# Reading a nanobody interface on a replication initiator domain

The surface covered by this nanobody consists of a helical edge and a run of neighbouring loops, where aromatic and aliphatic side chains lie among polar and charged ones. It belongs to a bacterial Replication initiator A N-terminal domain-containing protein. All structures and binding effects described here are predicted by computation, and none was measured in a laboratory.

Target sequence: MTDYMTTTTELPPYFFFPWFLLDMGLTLTAKLAYALLLDRARLSQLNGWTDEAGRVYIIFPIEKIAEMLGKSMTTAKNVLAELEAAGLIERKRQQFSKPNHIYVKLPDGQKFSRP

Starting nanobody: QVQLVESGGALVQPGGSLRLSCAASGFISEYSISRWYRQAPGKEREWVAYINSDTGRISYEDSVKGRFTISRDDARNTVYLQMNSLKPEDTAVYYCAKNYFDEDFNFRESWGQGTQVTVSS

This is the structural model for those sequences.
Amino acid sequence: MTDYMTTTTELPPYFFFPWFLLDMGLTLTAKLAYALLLDRARLSQLNGWTDEAGRVYIIFPIEKIAEMLGKSMTTAKNVLAELEAAGLIERKRQQFSKPNHIYVKLPDGQKFSRP
Amino acid sequence: QVQLVESGGALVQPGGSLRLSCAASGFISEYSISRWYRQAPGKEREWVAYINSDTGRISYEDSVKGRFTISRDDARNTVYLQMNSLKPEDTAVYYCAKNYFDEDFNFRESWGQGTQVTVSS
């Protein structure tokens, strides 16, 4: 069931999709994955999941990323590798079978365009 | 949703000690953040102590540093606040809070009901 947007419509929950992603040579799935990871990083930022250097990190199991994207485990792995190769994330392996920490990175304050 | 129950609040004399407990009922992931807050009458709620269950990082508000110790017992699903060298200024209702991810990996925040600590001679 759907309805028209009006002057009084409140928007449903949403997350940010940064404009700089549109200009990057990434697959669409990688762009979506980055935006989802960034949204989790915002929660970490607000709630104090930070390392000793004050860097915000997230824990997001690969199978849950695959589920959120509606994709296979193989696709999720490839997407994360694509993002890491682009310098948009960094993954750090933890000891004792703990999940990896993912660090979400942003362009270093360069000018961003929007339509 | 996870329920948090604080206990251990009491009336004590200055210089005394108390141990507060925050027991969780329900599933909490291994990488939760637990905090103690306190609220004195007529004052804003203030942060007291923090523990990151993922990294083991601990920090304290300056006025309690060296006197209070936060710890956890994962087997009992419980976080503690050991309060030593208590002062009248420590009189407050103490609350525990947990930020965590549930079984579906959705972000959750839970608070306890509070436990009263009164320090007076």

Residues are numbered sequentially along each chain, without an antibody numbering scheme. Each step places one or two mutations in the template, meaning the best design so far, and is judged against it.

## CDR3 and CDR1 against the helices and loops

Step 1 is F107W, in the binder's CDR3, where the phenylalanine rests against target L43, N47 and W49. The mutation is predicted to be very harmful. No reliable bound arrangement emerges, so there are no new contacts to inspect, but the double ring of tryptophan may be too bulky for this site.

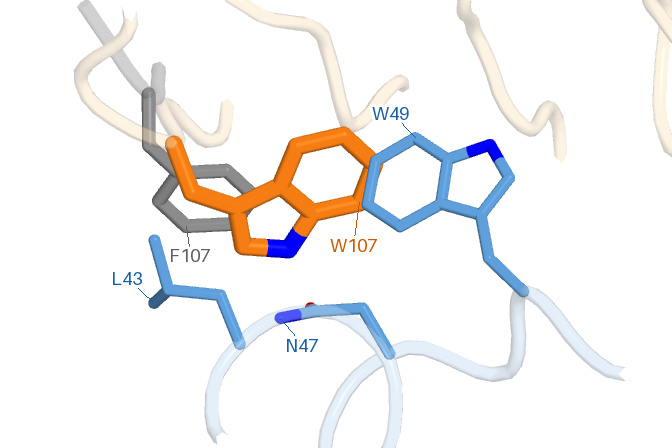
F107W laid onto the template's pose, with the old side chain gray, the new one orange, and target L43, N47 and W49 blue. Only one of the repeated predictions is pictured each time, with dashes for its possible hydrogen bonds; some don't hold up in repeat predictions, and the text doesn't count them.

Step 2, F105E, replaces a CDR3 residue whose ring lies against target I59, P61 and K64 and whose backbone hydrogen-bonds to R40. The prediction is strongly harmful, and the variant cannot be placed on the target with confidence. Glutamate might seem a partner for K64, but this largely nonpolar patch probably needs a ring more than a charge.

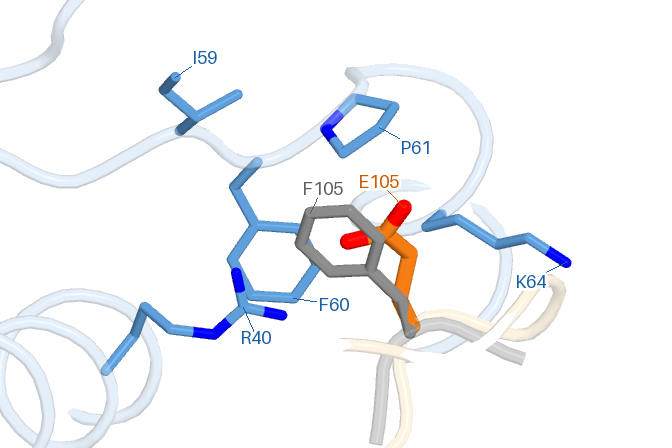
F105E with target R40, I59, F60, P61 and K64.

Step 3 combines Y31M+N99T. In CDR1, Y31 touches target I59 and makes a backbone hydrogen bond to W49; in CDR3, N99 hydrogen-bonds to target N47 and also touches W49. The pair is predicted to be harmless but no improvement, so the template stays. M31 lies along target W49, I59 and P99, while T99 only grazes its former partners. Among other shifts, binder D104 gains a salt bridge to target K64. Gains and losses may simply cancel.

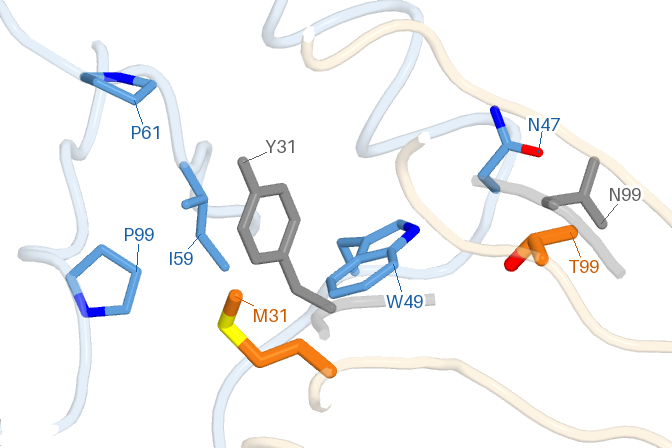
Y31M+N99T with target N47, W49, I59, P61 and P99.

## Around the target loop from W49 to Y57

In step 4, R57N shortens a CDR2 arginine that leans against target E52. This is predicted to be harmful. The asparagine hydrogen-bonds to the backbone of target T50 instead, which apparently does not replace a long, positive side chain beside a glutamate.

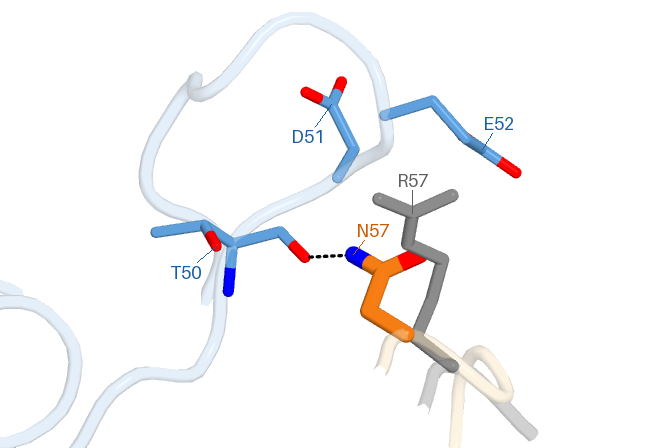
R57N with target T50, D51 and E52.

Step 5 tries R57H at the same contact with target E52. It too comes out as harmful in the prediction. Histidine scarcely reaches the glutamate and is mostly neutral, so both substitutions suggest that arginine's reach or charge matters.

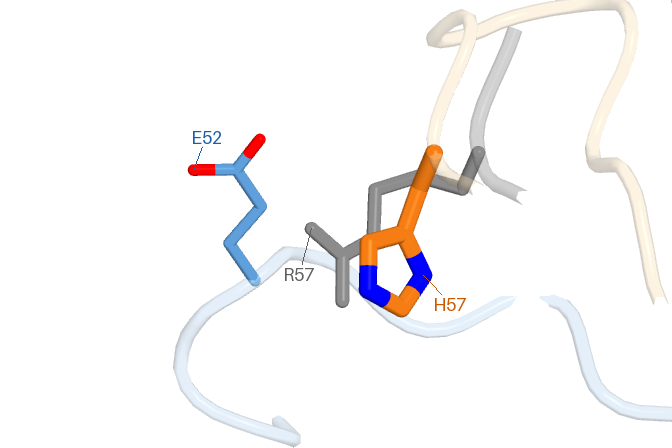
R57H beside target E52.

Step 6, Y100P, changes a CDR3 tyrosine that only brushes target W49. The computed effect is severely harmful, with no dependable model of the complex. So light a contact does not explain the result. Proline restricts the backbone and removes an amide hydrogen, and it may distort the loop that presents the other CDR3 residues.

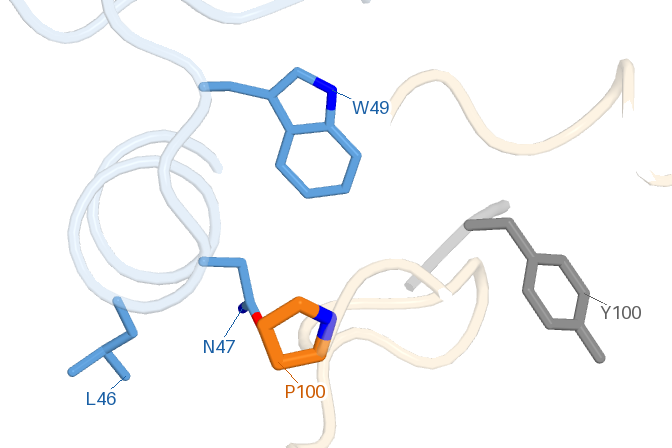
Y100P laid onto the template's pose, with target L46, N47 and W49.

Step 7 is D54L. This CDR2 aspartate sits against target Y57, hydrogen-bonds to Y57 and H101, and bonds through its backbone to K98. The mutation is predicted to be very harmful, and the binding geometry becomes uncertain. Leucine has a similar branched shape but no side-chain hydrogen-bond acceptors, which likely leaves the target's polar groups without a partner.

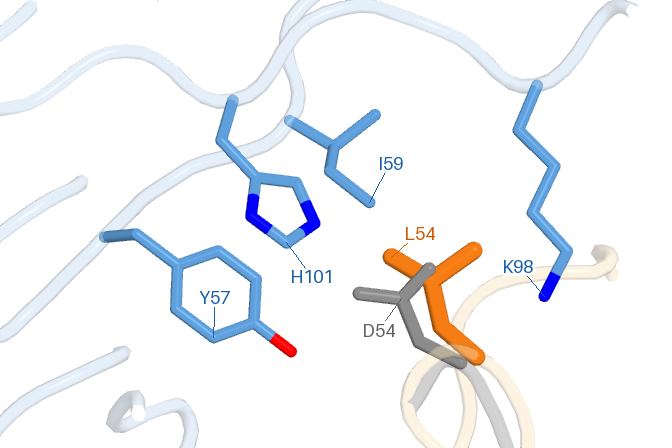
D54L laid onto the template's pose, with target Y57, I59, K98 and H101.

Step 8 moves one residue along CDR2 with T55I, where threonine touches target Y57. The change is predicted to be helpful and enters the template. Isoleucine keeps that contact and also reaches target D51. Both side chains are beta-branched, so the larger one plausibly adds packing while preserving the loop's shape.

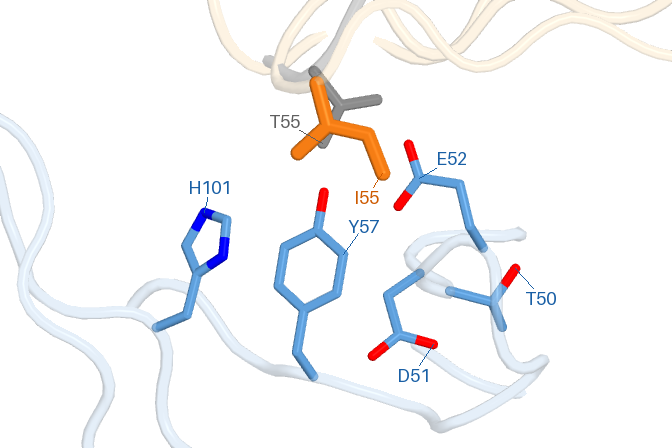
T55I with target T50, D51, E52, Y57 and H101.

## The target helix from R40 to N47 and its neighbours

Step 9 pairs R57Y+F107E. In the current template, binder R57 hydrogen-bonds to target T50 as well as touching E52, and binder F107 still meets target L43, N47 and W49. Together the mutations are predicted to be harmful. The new tyrosine keeps the E52 contact but loses the T50 bonds. E107 hydrogen-bonds to target N47 and W49, while binder N99 loses its own bond to N47. The new polar contacts apparently fall short of what is lost, though the cost cannot be assigned to either mutation.

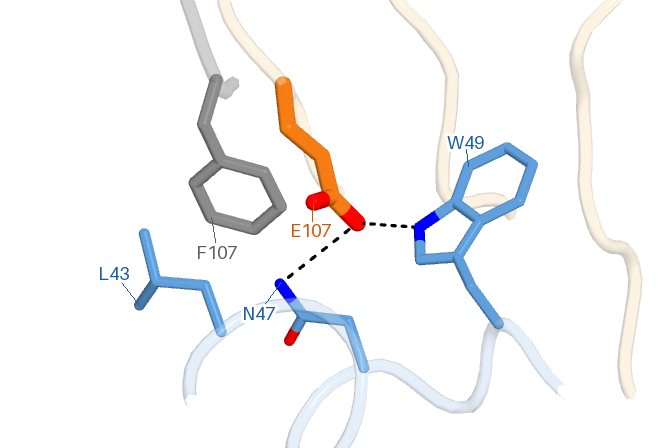
F107E with target L43, N47 and W49.

Step 10, F107A, removes the ring from target L43, N47 and W49 with no accompanying change. The predicted harm is large. Alanine makes only glancing contact with R40, L43 and N47. Taken with the tryptophan result, this suggests a site that must be filled but has limited room.

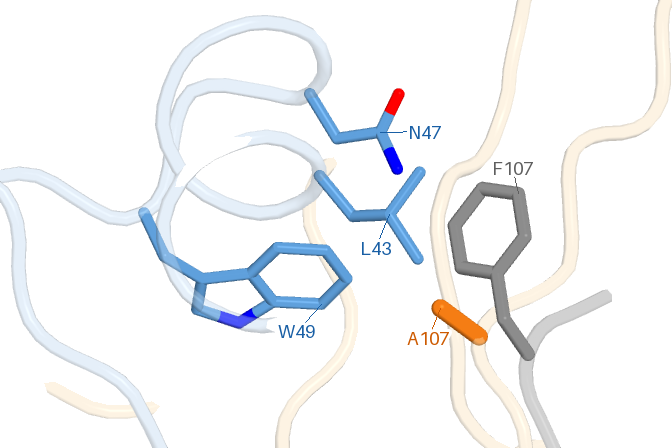
F107A with target L43, N47 and W49.

Step 11 adds a hydroxyl to each of two CDR3 rings, F105Y+F107Y. In this template F105 touches target I59 and P61, and F107 touches target L43, N47 and W49. The combination is predicted to be helpful, and both mutations are carried forward. Y105 lies against target F60, P61 and K64, with a backbone hydrogen bond to R40. Y107 settles along target R40, L43 and S44, hydrogen-bonding to S44 and the R40 backbone. Tyrosine may suit this partly polar helix by offering packing and hydrogen bonds together, but this step alone cannot divide the credit.

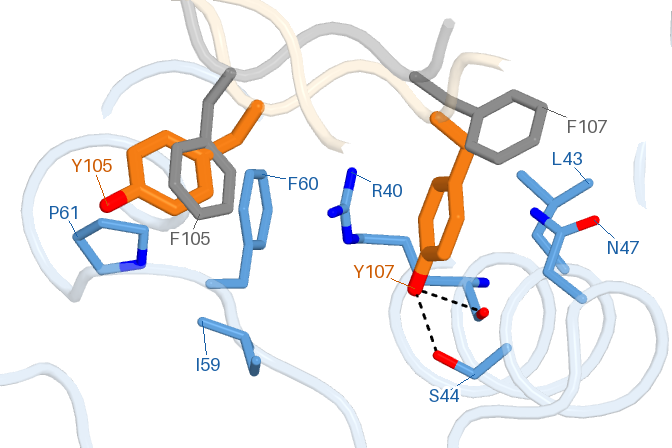
F105Y+F107Y with target R40, L43, S44, N47, I59, F60 and P61.

Step 12 is F101L, at a CDR3 ring that contacts target W49 and I59. It is predicted to be helpful, so L101 joins the template. Leucine retains only the I59 contact, but binder Y107 now reaches target W49 and binder Y105 reaches target P99. The smaller side chain may let its neighbours seat better, which is why a residue should be judged together with its surroundings.

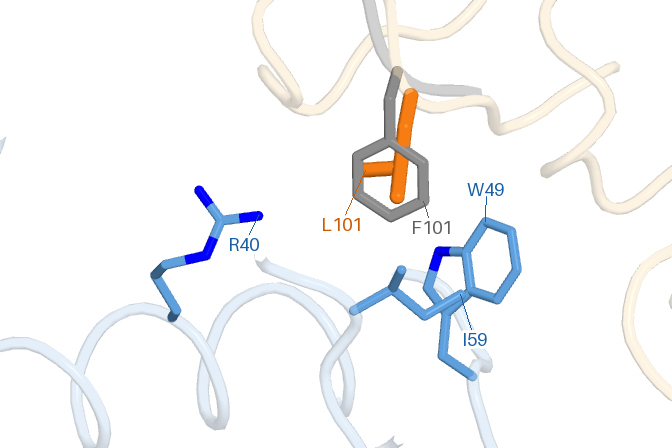
F101L with target R40, W49 and I59.

Step 13, Y107Q, replaces the ring that now spans target R40, L43, S44 and W49 and bonds to S44 and the R40 backbone. The modelled outcome is very harmful. Glutamine hydrogen-bonds to S44, N47 and W49, yet its close packing shrinks to L43, and some CDR2 contacts are lost as well. Hydrogen bonds seem unable to substitute for a broad, rigid ring here.

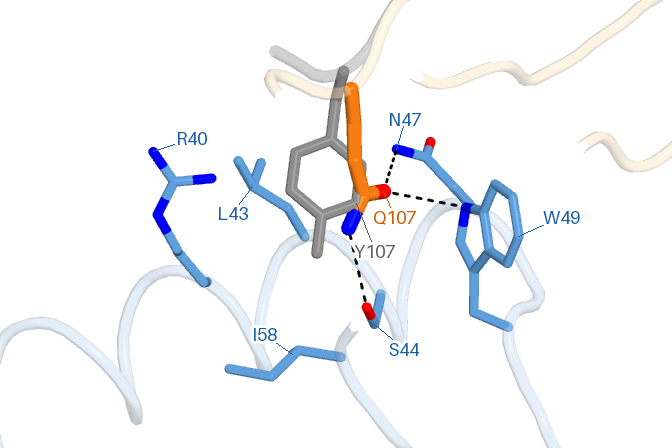
Y107Q with target R40, L43, S44, N47, W49 and I58.

## CDR1 beside target G48, W49 and K98

Step 14 enlarges two CDR1 residues, E30W+I33F. Binder E30 forms a salt bridge with target K98, and binder I33 covers target G48 and W49. This pair is predicted to be harmful. W30 finds no lasting partner, while F33 keeps the isoleucine's contacts. Binder R35 and Y50 lose their hydrogen bonds to the target backbone, and binder D54 loses its bond to target Y57. The missing salt bridge, crowding by the new ring, or both could be responsible.

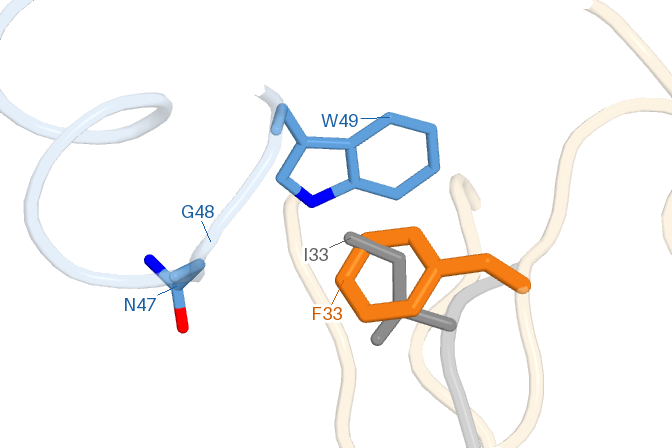
I33F with target N47, G48 and W49.

## The CDR3 residues around target R40

Step 15 is Y105F, removing the hydroxyl from the ring that lies over target I59, F60, P61, K64 and P99. The mutation is predicted to be harmless, with no clear gain, and the template keeps tyrosine. Phenylalanine preserves all these contacts and the backbone bond to R40. The hydroxyl therefore looks dispensable, which points to F107Y as the likelier source of the gain in step 11.

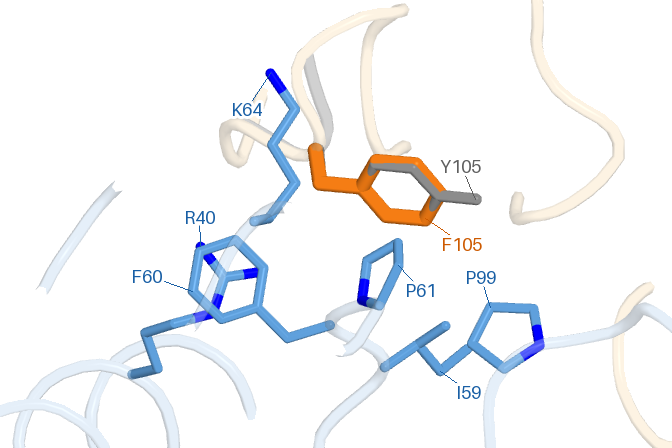
Y105F with target R40, I59, F60, P61, K64 and P99.

Step 16, Y107T, keeps a hydroxyl but removes the ring lying against target R40, L43, S44 and W49. It is predicted to be highly harmful. Threonine only skims R40, L43 and N47, and binder Y105 loses contact with target K64. The short side chain probably can neither fill the site nor deliver its hydroxyl to the helix.

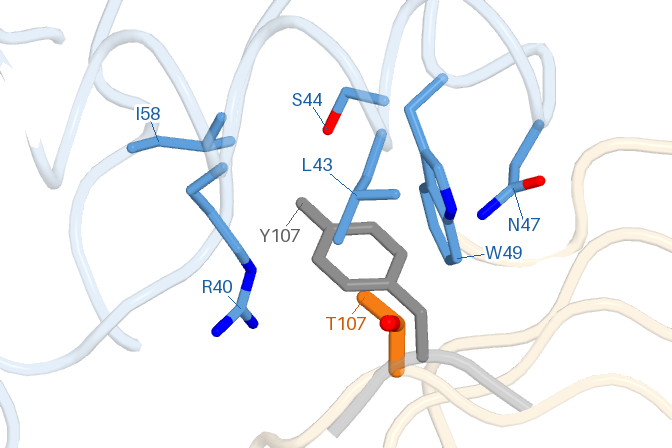
Y107T with target R40, L43, S44, N47, W49 and I58.

Step 17 joins D54Q+Y107E. Binder D54 hydrogen-bonds to target Y57 and H101, while binder Y107 lies between the target helix and W49. The prediction for the pair is very harmful. Q54 keeps both hydrogen bonds, and E107 stays along the helix, forming a salt bridge with R40 and hydrogen bonds to S44 and N47. However, binder Y105 loses target F60 and K64. Loss of the ring at 107 would fit the earlier results, although a cost from D54Q cannot be excluded.

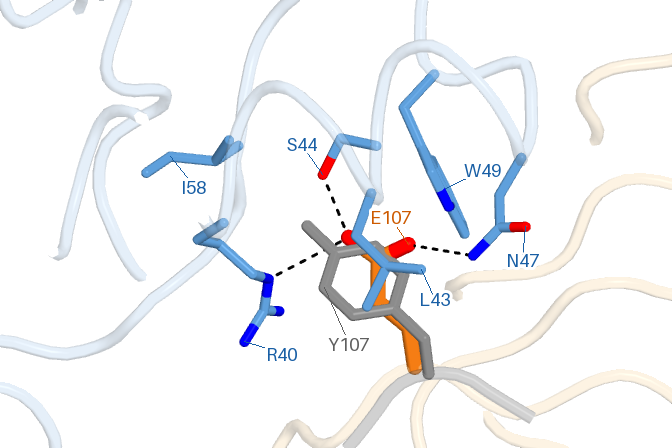
Y107E with target R40, L43, S44, N47, W49 and I58.

## The whole interface

The best design of the series carries T55I+F101L+F105Y+F107Y. It is predicted to be far better than the starting nanobody, and its interface is modelled with confidence.

Final sequence: QVQLVESGGALVQPGGSLRLSCAASGFISEYSISRWYRQAPGKEREWVAYINSDIGRISYEDSVKGRFTISRDDARNTVYLQMNSLKPEDTAVYYCAKNYLDEDYNYRESWGQGTQVTVSS

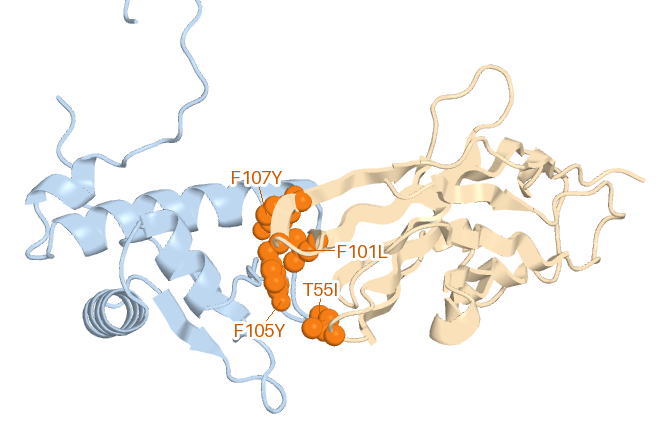
The final complex, with the target pale blue, the binder pale orange, and the side chains that differ from the start as orange spheres.

The predictions favor a binder anchored by two single aromatic rings in CDR3. At position 107, tyrosine appears best, covering the target helix while hydrogen-bonding to S44 and the R40 backbone. At 105, either phenylalanine or tyrosine suits the patch around target I59 and P61. Nearby, leucine is preferred to phenylalanine at 101.

In CDR2, the predictions favor a hydrogen-bonding aspartate at 54 facing target Y57 and H101, isoleucine at 55, and arginine at 57 beside target T50 and E52. Binder positions 31 and 99 appear more tolerant, at least for the pair of mutations tried.

The changes to avoid are a small, oversized or nonaromatic polar side chain at 107, glutamate at 105, leucine at 54, shorter replacements for arginine at 57, and proline at 100. Bulky aromatics placed together at 30 and 33 are also disfavored. On this surface, added hydrogen bonds are predicted to serve best when the aromatic packing stays in place.